Designing an antibody Fv against an Archaeoglobi PRC-barrel domain-containing protein

Target sequence: MEMICKFVVKDGKIIGESIDVFENNLIVKSGSDFIGIPLESVVEVDKERITVKDFDESLAKEVGKKWMVEKSKPVSLEELEKMGL

Starting heavy and light chains, each numbered sequentially: VH: DVQLQESGPSLVKPSQTLSLTCSVTGDSITSDYWSWIRKFPGNRLEYMGYVYYDGDTDYNPSLKSRISITRDTSKNQYYLDLNSVTTEDTATYYCANDYSQYWGQGTLVTVSA VL: DIVLTQSPATLSVTPGNSVSLSCRASQSIYSILHWYQQKSHESPRLLIKAANDLSSGIPSRFSGSGSGTDFTLSINSVETEDFGMYFCQQVKSDPRTFGGGTKLEIK

Computed backbone of the complex, before any changes:
């Protein structure tokens, strides 16, 4: 079942849109913010919506930040070599 | 099957308001975000804005002073009003759901004196 | 506004051959890029969501890759029905923006 490009609903309210799955988290775009909701918090997935239960909002923001770093650009071989300096 | 159909005038005079209707079947407009997108001569696409399921809107800043997107949930329709048009607003106008998975056929609107 | 630059503007291909279409963003859009196909006199059709997620009903010869600023749409063994315009769209920042398009035409 597709998990991407669906409305994410919590307590009957749309809280954002699913855009990726990352390290067992559903990445949700909420306005200009990105959060990662644990897949274990997903209660139901239907054709247009994903329903989630309560989750740790502070941790979700941290997961979103990690996702943003990972998806900004791939780590190049040159960057890896510099880190080894 | 979700279907969207644009309707409205094909010719509008400068300084007038361009008004379009999108009729939606196969889904409720209260369950998605519904948008307007236009395609200019020369194949440039511009995302104009959308209306949320709860009636809130988000507009392209370049159009913010001129655009209004509204809805009538009882008719399952949403609307575009674009004020003070110029010939630069000549385009094919599309309605679409969020993620632009379903699009209407598009309607060409010409702005000409 | 985030500018998406598509290249080439026109791509001529013989059916059966494979092609790649490029979309570059002026700043990172993570993986929040969609690909559309628009055939003559038709509305656009969503092909790829979120850089690499094939939309329902789209043939598996279409695929997408990339993240950050550089993205690619690949069509393996182009079929005659694939000719038309291809657009990328970013959904990372408002206003959402489209690329200028690539025309895929028969060689």
């Amino acid at each position: 079942m597709e998990m991407i490009c669906k409305f994410v609903v919590k307590d009957g309210k749309i809280i954002g849109e699913s855009i990726d799955v990352f390290e067992n988290n559903l990445i949700v775009k909420s306005g200009s913010d990105f959060i990662g909701i644990p897949l274990e918090s997903v209660v139901e997935v239907d054709k247009e919506r994903i329903t989630v239960k309560d989750f740790d909002e502070s941790l979700a923001k941290e997961v979103g930040k990690k996702w943003m770093v990972e998806k900004s650009k791939p780590v190049s071989l040159e960057e890896l070599e510099k880190m080894g300096l | 099957d979700v279907q969207l159909q644009e309707s409205g005038p094909s010719l509008v005079k400068p300084s007038q308001t361009l008004s379009l209707t999108c009729s939606v079947t196969g889904d409720s407009i209260t369950s998605d975000y519904w948008s307007w997108i236009r395609k200019f001569p020369g194949n440039r696409l511009e995302y104009m804005g959308y209306v949320y399921y709860d009636g809130d809107t988000d507009y392209n800043p370049s159009l913010k002073s001129r655009i209004s997107i509204t809805r009538d949930t009882s008719k399952n329709q949403y609307y575009l009003d674009l004020n003070s048009v110029t010939t630069e607003d000549t385009a094919t106008y599309y309605c679409a759901n969020d993620y632009s998975q379903y699009w209407g056929q598009g309607t060409l609107v010409t702005v000409s004196a | 506004d985030i500018v998406l630059t598509q290249s080439p503007a026109t791509l001529s291909v013989t059916p059966g051959n494979s092609v790649s279409l490029s979309c570059r963003a002026s700043q990172s859009i993570y993986s929040i890029l969609h690909w559309y196909q628009q055939k003559s006199h038709e509305s656009p059709r969503l092909l790829i969501k979120a850089a690499n997620d094939l939309s329902s009903g789209i043939p598996s010869r279409f695929s997408g890759s990339g993240s950050g600023t550089d993205f690619t749409l690949s069509i393996n063994s182009v079929e005659t029905e694939d000719f038309g315009m291809y657009f990328c769209q970013q959904v990372k920042s408002d206003p959402r923006t489209f690329g200028g398009g690539t025309k895929l035409e028969i060689k």

Every structure and binding outcome here comes from computation, not experiment.

Q: If light tyrosine 30 to arginine were adopted in the starting design, our first parent, would it be predicted to help binding?

A: No, predicted binding declines sharply. In CDR-L1, light Tyr30 rests against target Phe34, Trp67, Met68 and Lys71, whereas the mutant cannot be placed reliably. A flexible, charged side chain is probably a poor replacement for a ring on this largely hydrophobic patch.

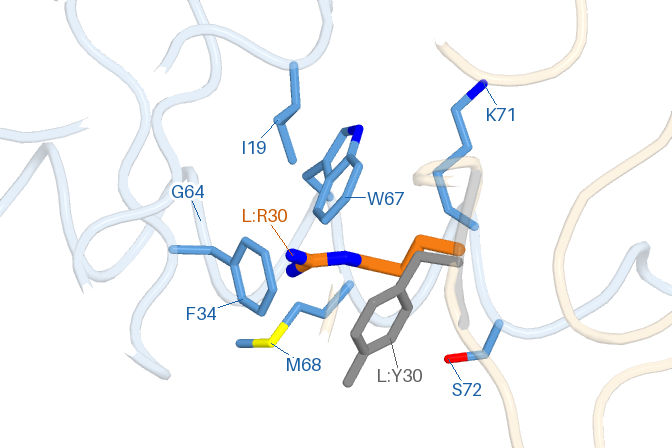
Light tyrosine 30 (gray) to arginine (orange) is overlaid on the parent's pose, with target residues including Phe34, Trp67, Met68 and Lys71 in blue. These views use one predicted model apiece and draw its polar contacts as dashes; the discussion ignores those that don't recur across predictions.

Q: Say we engineer light serine 31 to proline. Is the prediction a gain, a loss or no real change?

A: A large loss. Light Ser31, also in CDR-L1, lies against target Lys71, and the mutant has no dependable pose. Proline restricts the backbone and removes a hydroxyl, either of which could unsettle this loop.

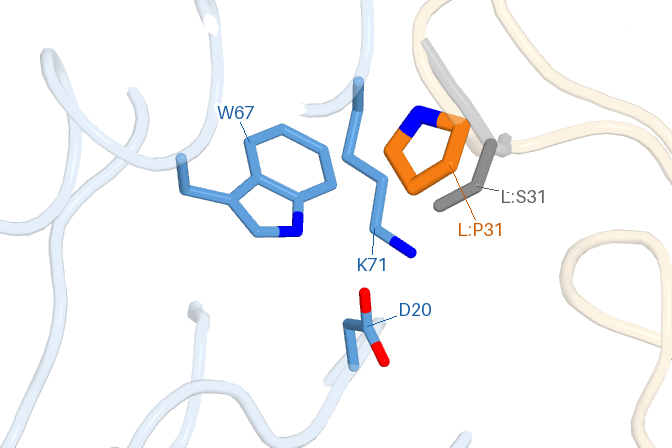
Light serine 31 to proline is overlaid on the parent's pose near target Asp20, Trp67 and Lys71.

Q: Is light leucine 54 to glutamate bad news for predicted binding?

A: Yes, it's bad news. Light Leu54 in CDR-L2 only grazes target Glu2. A second negative charge there might be repelled, but the mutant's placement is too uncertain to tell.

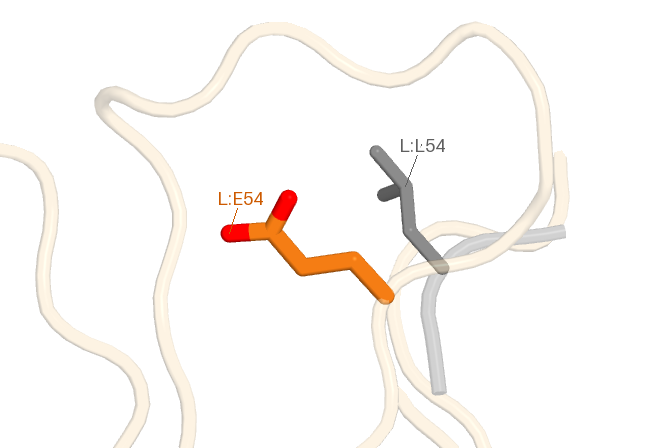
Light leucine 54 to glutamate is shown with no target residue close enough to draw.

Q: If we introduce light serine 31 to histidine, should we expect the binder to improve?

A: No, expect a steep decline. The parent's contact with target Lys71 gives way to an uncertain pose. Taken with the proline mutant, this suggests that the position has little tolerance for rigid or bulky residues.

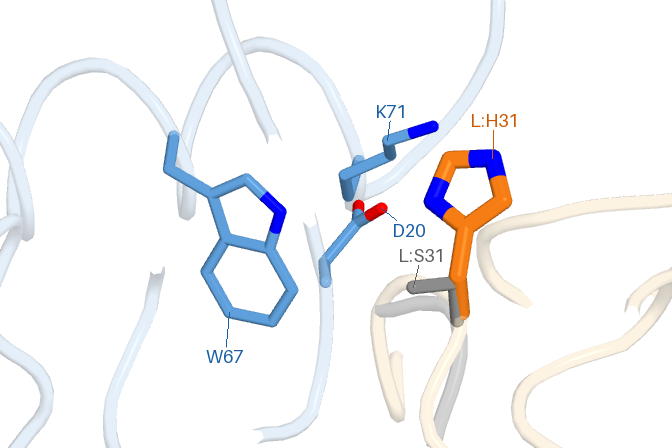
Light serine 31 to histidine is overlaid on the parent's pose beside target Asp20, Trp67 and Lys71.

Q: Would the heavy tyrosine 53 to histidine mutant be predicted to bind more weakly or more strongly than the parent?

A: More weakly, most likely. Heavy Tyr53 in CDR-H2 leans on target Ile14, while the mutant finds no convincing pose. Histidine's smaller, more polar ring may cover that hydrophobic side chain less well.

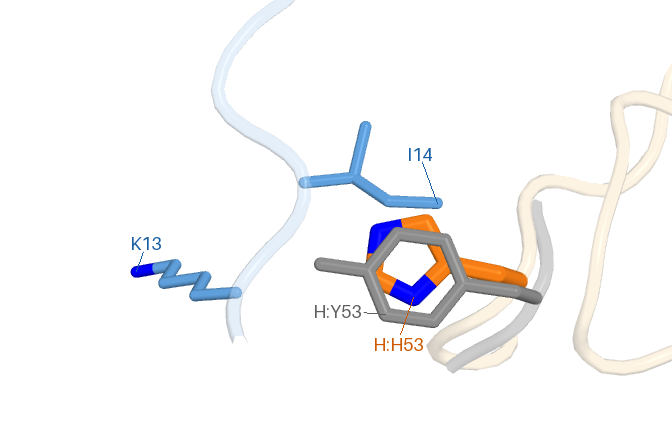
Heavy tyrosine 53 to histidine is overlaid on the parent's pose near target Lys13 and Ile14.

Q: If heavy aspartate 27 to tyrosine and light lysine 92 to tryptophan were adopted together, would they be predicted to be worth keeping?

A: No, predicted binding falls a long way. Heavy Asp27 in CDR-H1 sits near the like charge of target Glu48, and light Lys92 in CDR-L3 brushes target Lys29. Removing like charges sounds helpful, yet the mutant has no reliable pose. Either large ring, or both, could be responsible.

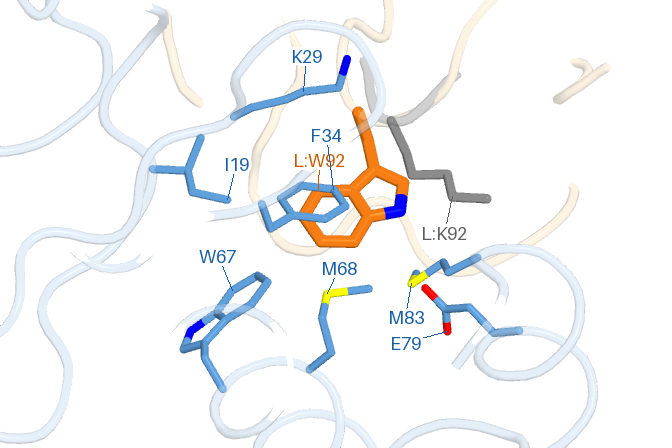
Light lysine 92 to tryptophan is shown with target residues including Ile19, Lys29, Phe34 and Trp67.

Q: Say we engineer light serine 31 to threonine. Is a gain, a loss or no real change predicted?

A: A gain, and this mutant becomes the parent. Light Thr31 keeps the contact with target Lys71, and neighboring light Ile32 now reaches target Lys29. Light Asp53 loses both its contact with target Ile4 and its proximity to the like charge of target Glu2. Threonine keeps the hydroxyl and adds only a methyl group, perhaps improving the fit where proline and histidine disturb it.

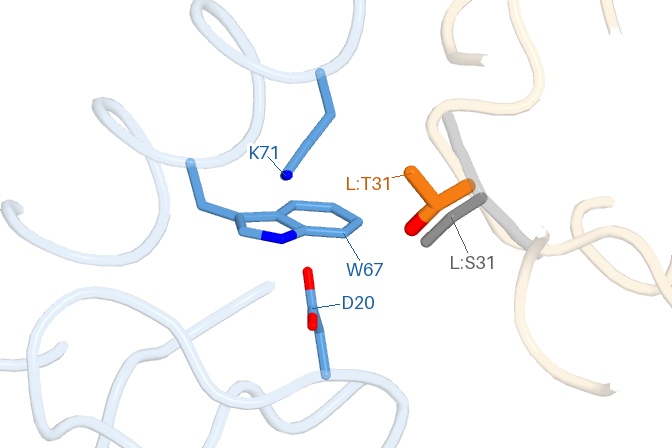
Light serine 31 to threonine is shown beside target Asp20, Trp67 and Lys71.

Q: Does heavy aspartate 32 to serine spell bad news for predicted binding?

A: Yes, it does. In this parent, heavy Asp32 of CDR-H1 lies close to the similarly charged target Glu48. Serine removes that pairing and settles against target Phe7. Both changes look favorable, so the contacts do not explain the decline.

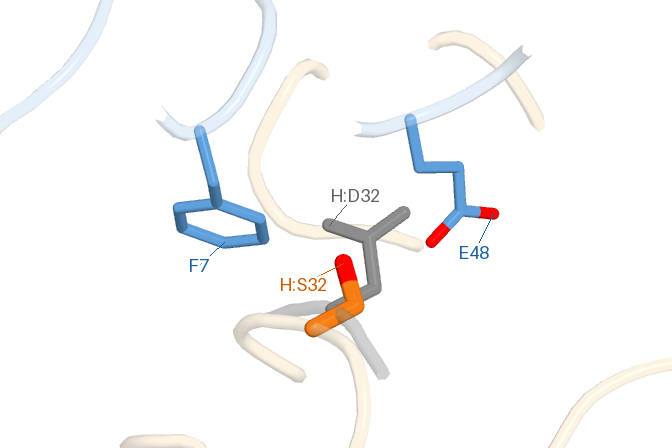
Heavy aspartate 32 to serine is shown with target Phe7 and Glu48.

Q: If we introduce light histidine 34 to aspartate, should we expect an improvement?

A: No, expect a large decline. Light His34 in CDR-L1 makes only glancing contact with target Cys5, and the mutant's pose is uncertain. So small a contact explains little, though a negative charge may be costly in a sheltered spot.

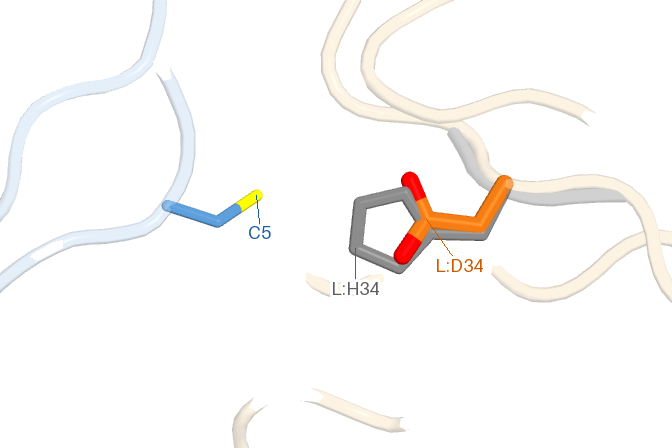
Light histidine 34 to aspartate is overlaid on the parent's pose near target Cys5.

Q: Would the light lysine 92 to arginine mutant be predicted to bind more weakly or more strongly than the parent?

A: More weakly, most likely. Light Lys92 now forms a hydrogen bond to target Lys29 through its backbone, and arginine preserves both that bond and the positive charge. The contacts leave the loss unexplained.

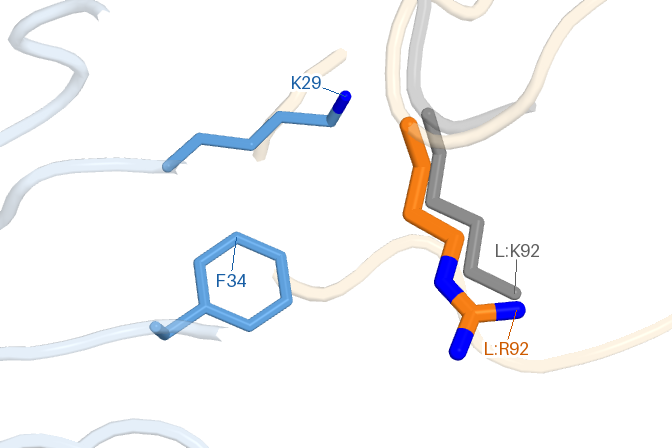
Light lysine 92 to arginine is shown with target Lys29 and Phe34.

Q: If light lysine 49 to isoleucine were adopted, would it be predicted to help binding?

A: No, predicted binding drops heavily. Although it belongs to the framework, light Lys49 forms a salt bridge with target Glu2 and rests on target Cys5. Isoleucine cannot pair with the acid, which plausibly explains why the mutant lacks a trustworthy pose.

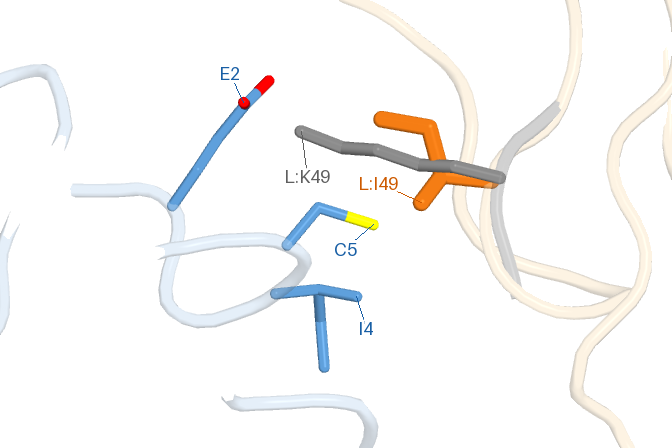
Light lysine 49 to isoleucine is overlaid on the parent's pose near target Glu2, Ile4 and Cys5.

Q: Say we engineer heavy tyrosine 33 to arginine together with light valine 91 to threonine. Is the prediction a gain, a loss or no real change?

A: A gain, and both substitutions pass into the new parent. Heavy Tyr33 in CDR-H1 touches target Phe7 and Glu17, hydrogen bonding to the latter, and arginine trades these contacts for a salt bridge with that glutamate. Light Thr91 in CDR-L3 skims target Lys29 just as valine does, while light Asp53 regains contact with target Ile4. The salt bridge is an appealing explanation, but neither substitution is tested alone.

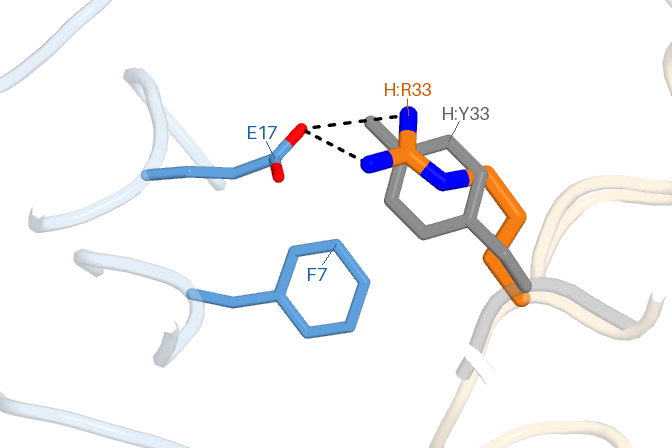
Heavy tyrosine 33 to arginine is shown with target Phe7 and Glu17.

Q: Is heavy tyrosine 99 to isoleucine, combined with light aspartate 53 to methionine, bad news for predicted binding?

A: Yes, very bad news. Heavy Tyr99 in CDR-H3 lies against target Cys5 and Glu17 and hydrogen bonds to the glutamate, while light Asp53 in CDR-L2 touches target Ile4. The mutant cannot be positioned with confidence. Losing the tyrosine's ring and hydroxyl may matter, but that effect cannot be separated from the methionine's.

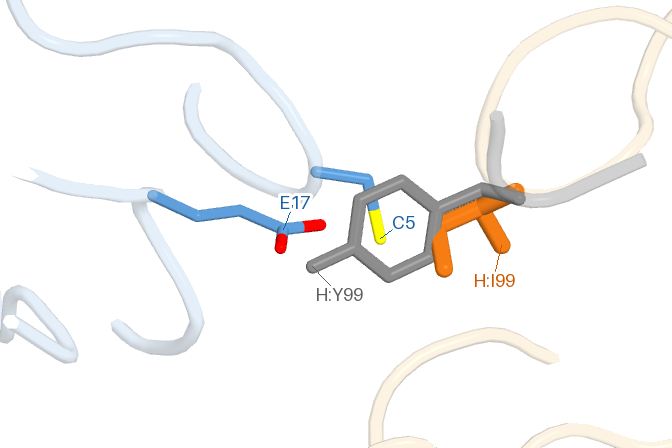
Heavy tyrosine 99 to isoleucine is shown with target Cys5 and Glu17.

Q: If we introduce light threonine 91 to tyrosine, should we expect the binder to improve?

A: No, expect no meaningful change, so threonine stays. The residue exchanges a faint contact with target Lys29 for one with target Cys5, and heavy Asp32 comes to rest on target Glu48. Meanwhile, heavy Tyr99 loses its packing against target Glu17, light Ile32 against target Lys29, and light Lys49 against target Cys5. The ring seems to reshuffle the interface without net benefit.

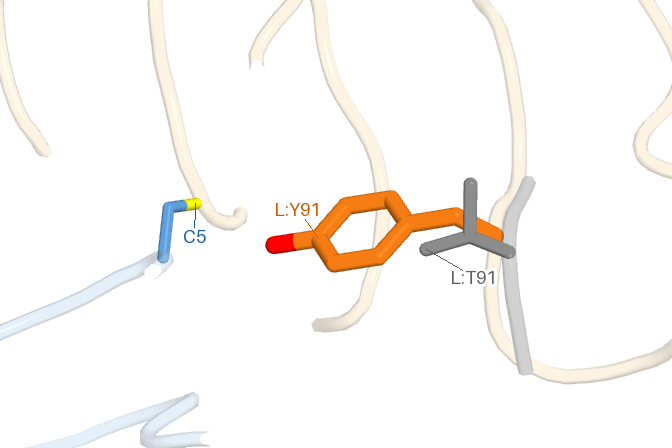
Light threonine 91 to tyrosine is shown near target Cys5.

Q: Would the light aspartate 53 to tyrosine mutant be predicted to bind more weakly or more strongly than the parent?

A: More strongly, most likely, and it becomes the parent. Where aspartate touches only target Ile4, light Tyr53 lies against target Ile4 and Asp20, and hydrogen bonds to target Asp20 and the backbone of target Val21. An uncharged ring with a hydroxyl appears well suited to this partly hydrophobic, partly acidic surface. The gain comes despite a lost hydrogen bond between light Ser28 and target Ser72.

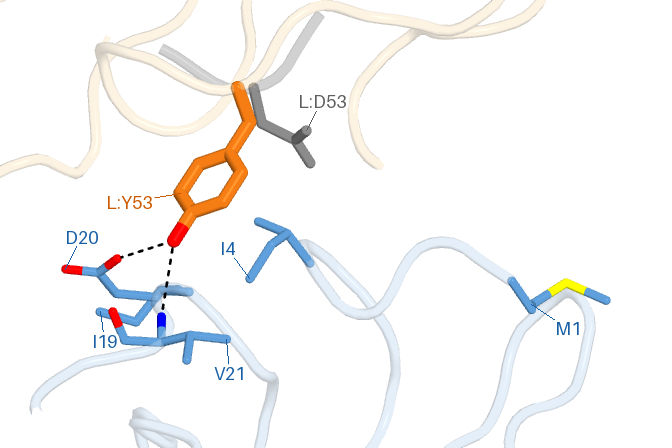
Light aspartate 53 to tyrosine is shown with target residues including Ile4, Asp20 and Val21.

Q: If light serine 28 to threonine were adopted, would it be predicted to be worth keeping?

A: Not especially; predicted binding barely changes, and serine stays. Either residue at this CDR-L1 position only brushes target Lys71 and Ser72, so the extra methyl group probably has little to grip.

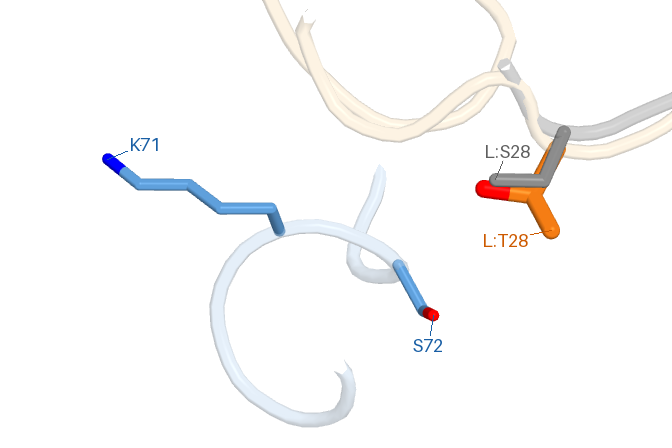
Light serine 28 to threonine is shown with target Lys71 and Ser72.

Q: Say we engineer light serine 28 to glycine. Is a gain, a loss or no real change predicted?

A: No real change, and the parent stands. Glycine gives up serine's faint contacts with target Lys71 and Ser72 and makes no lasting ones of its own. This side chain apparently contributes little.

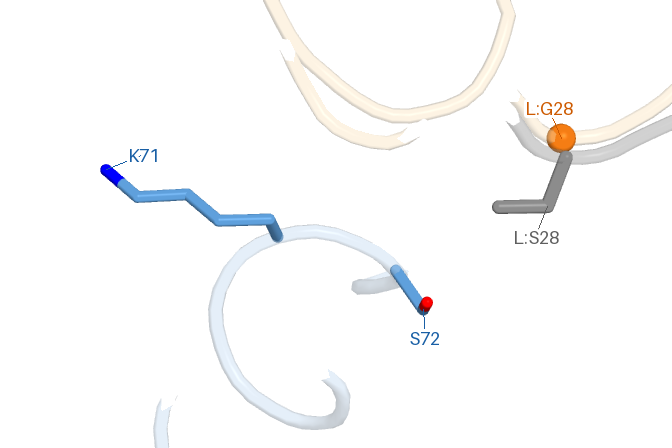
Light serine 28 to glycine is shown with target Lys71 and Ser72.

The best design carries heavy tyrosine 33 to arginine, light serine 31 to threonine, light valine 91 to threonine and light aspartate 53 to tyrosine. It is predicted to bind far better than the start, with a confidently modelled interface.

Final sequences: VH: DVQLQESGPSLVKPSQTLSLTCSVTGDSITSDRWSWIRKFPGNRLEYMGYVYYDGDTDYNPSLKSRISITRDTSKNQYYLDLNSVTTEDTATYYCANDYSQYWGQGTLVTVSA VL: DIVLTQSPATLSVTPGNSVSLSCRASQSIYTILHWYQQKSHESPRLLIKAANYLSSGIPSRFSGSGSGTDFTLSINSVETEDFGMYFCQQTKSDPRTFGGGTKLEIK

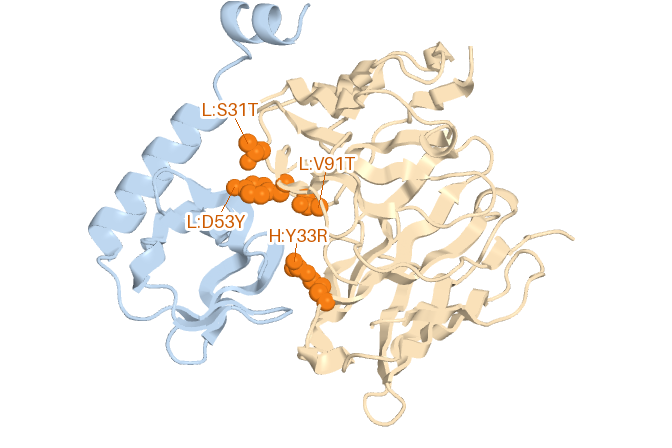
The whole final complex shows the target in pale blue, the binder in pale orange and the changed side chains as orange spheres.

The predictions favor tyrosines at the target's hydrophobic patches: light Tyr30 on target Phe34, Trp67, Met68 and Lys71, heavy Tyr53 on target Phe7 and Ile14, and light Tyr53 on target Ile4, with hydrogen bonds to target Asp20 and Val21. They favor a small hydroxyl-bearing residue, light Thr31, against target Lys71, and a positive partner, light Lys49, for target Glu2. Heavy Arg33 and Tyr99 both engage target Glu17, although the evidence for each comes from paired substitutions. Light positions 28 and 91 tolerate the alternatives tried.

The predictions argue against proline or histidine at light 31, acids at light 34 and 54, arginine at light 30 or 92, histidine at heavy 53, and losing the light Lys49 salt bridge. They also caution against removing like charges by reflex, since heavy Asp32 fares better than serine despite lying near target Glu48.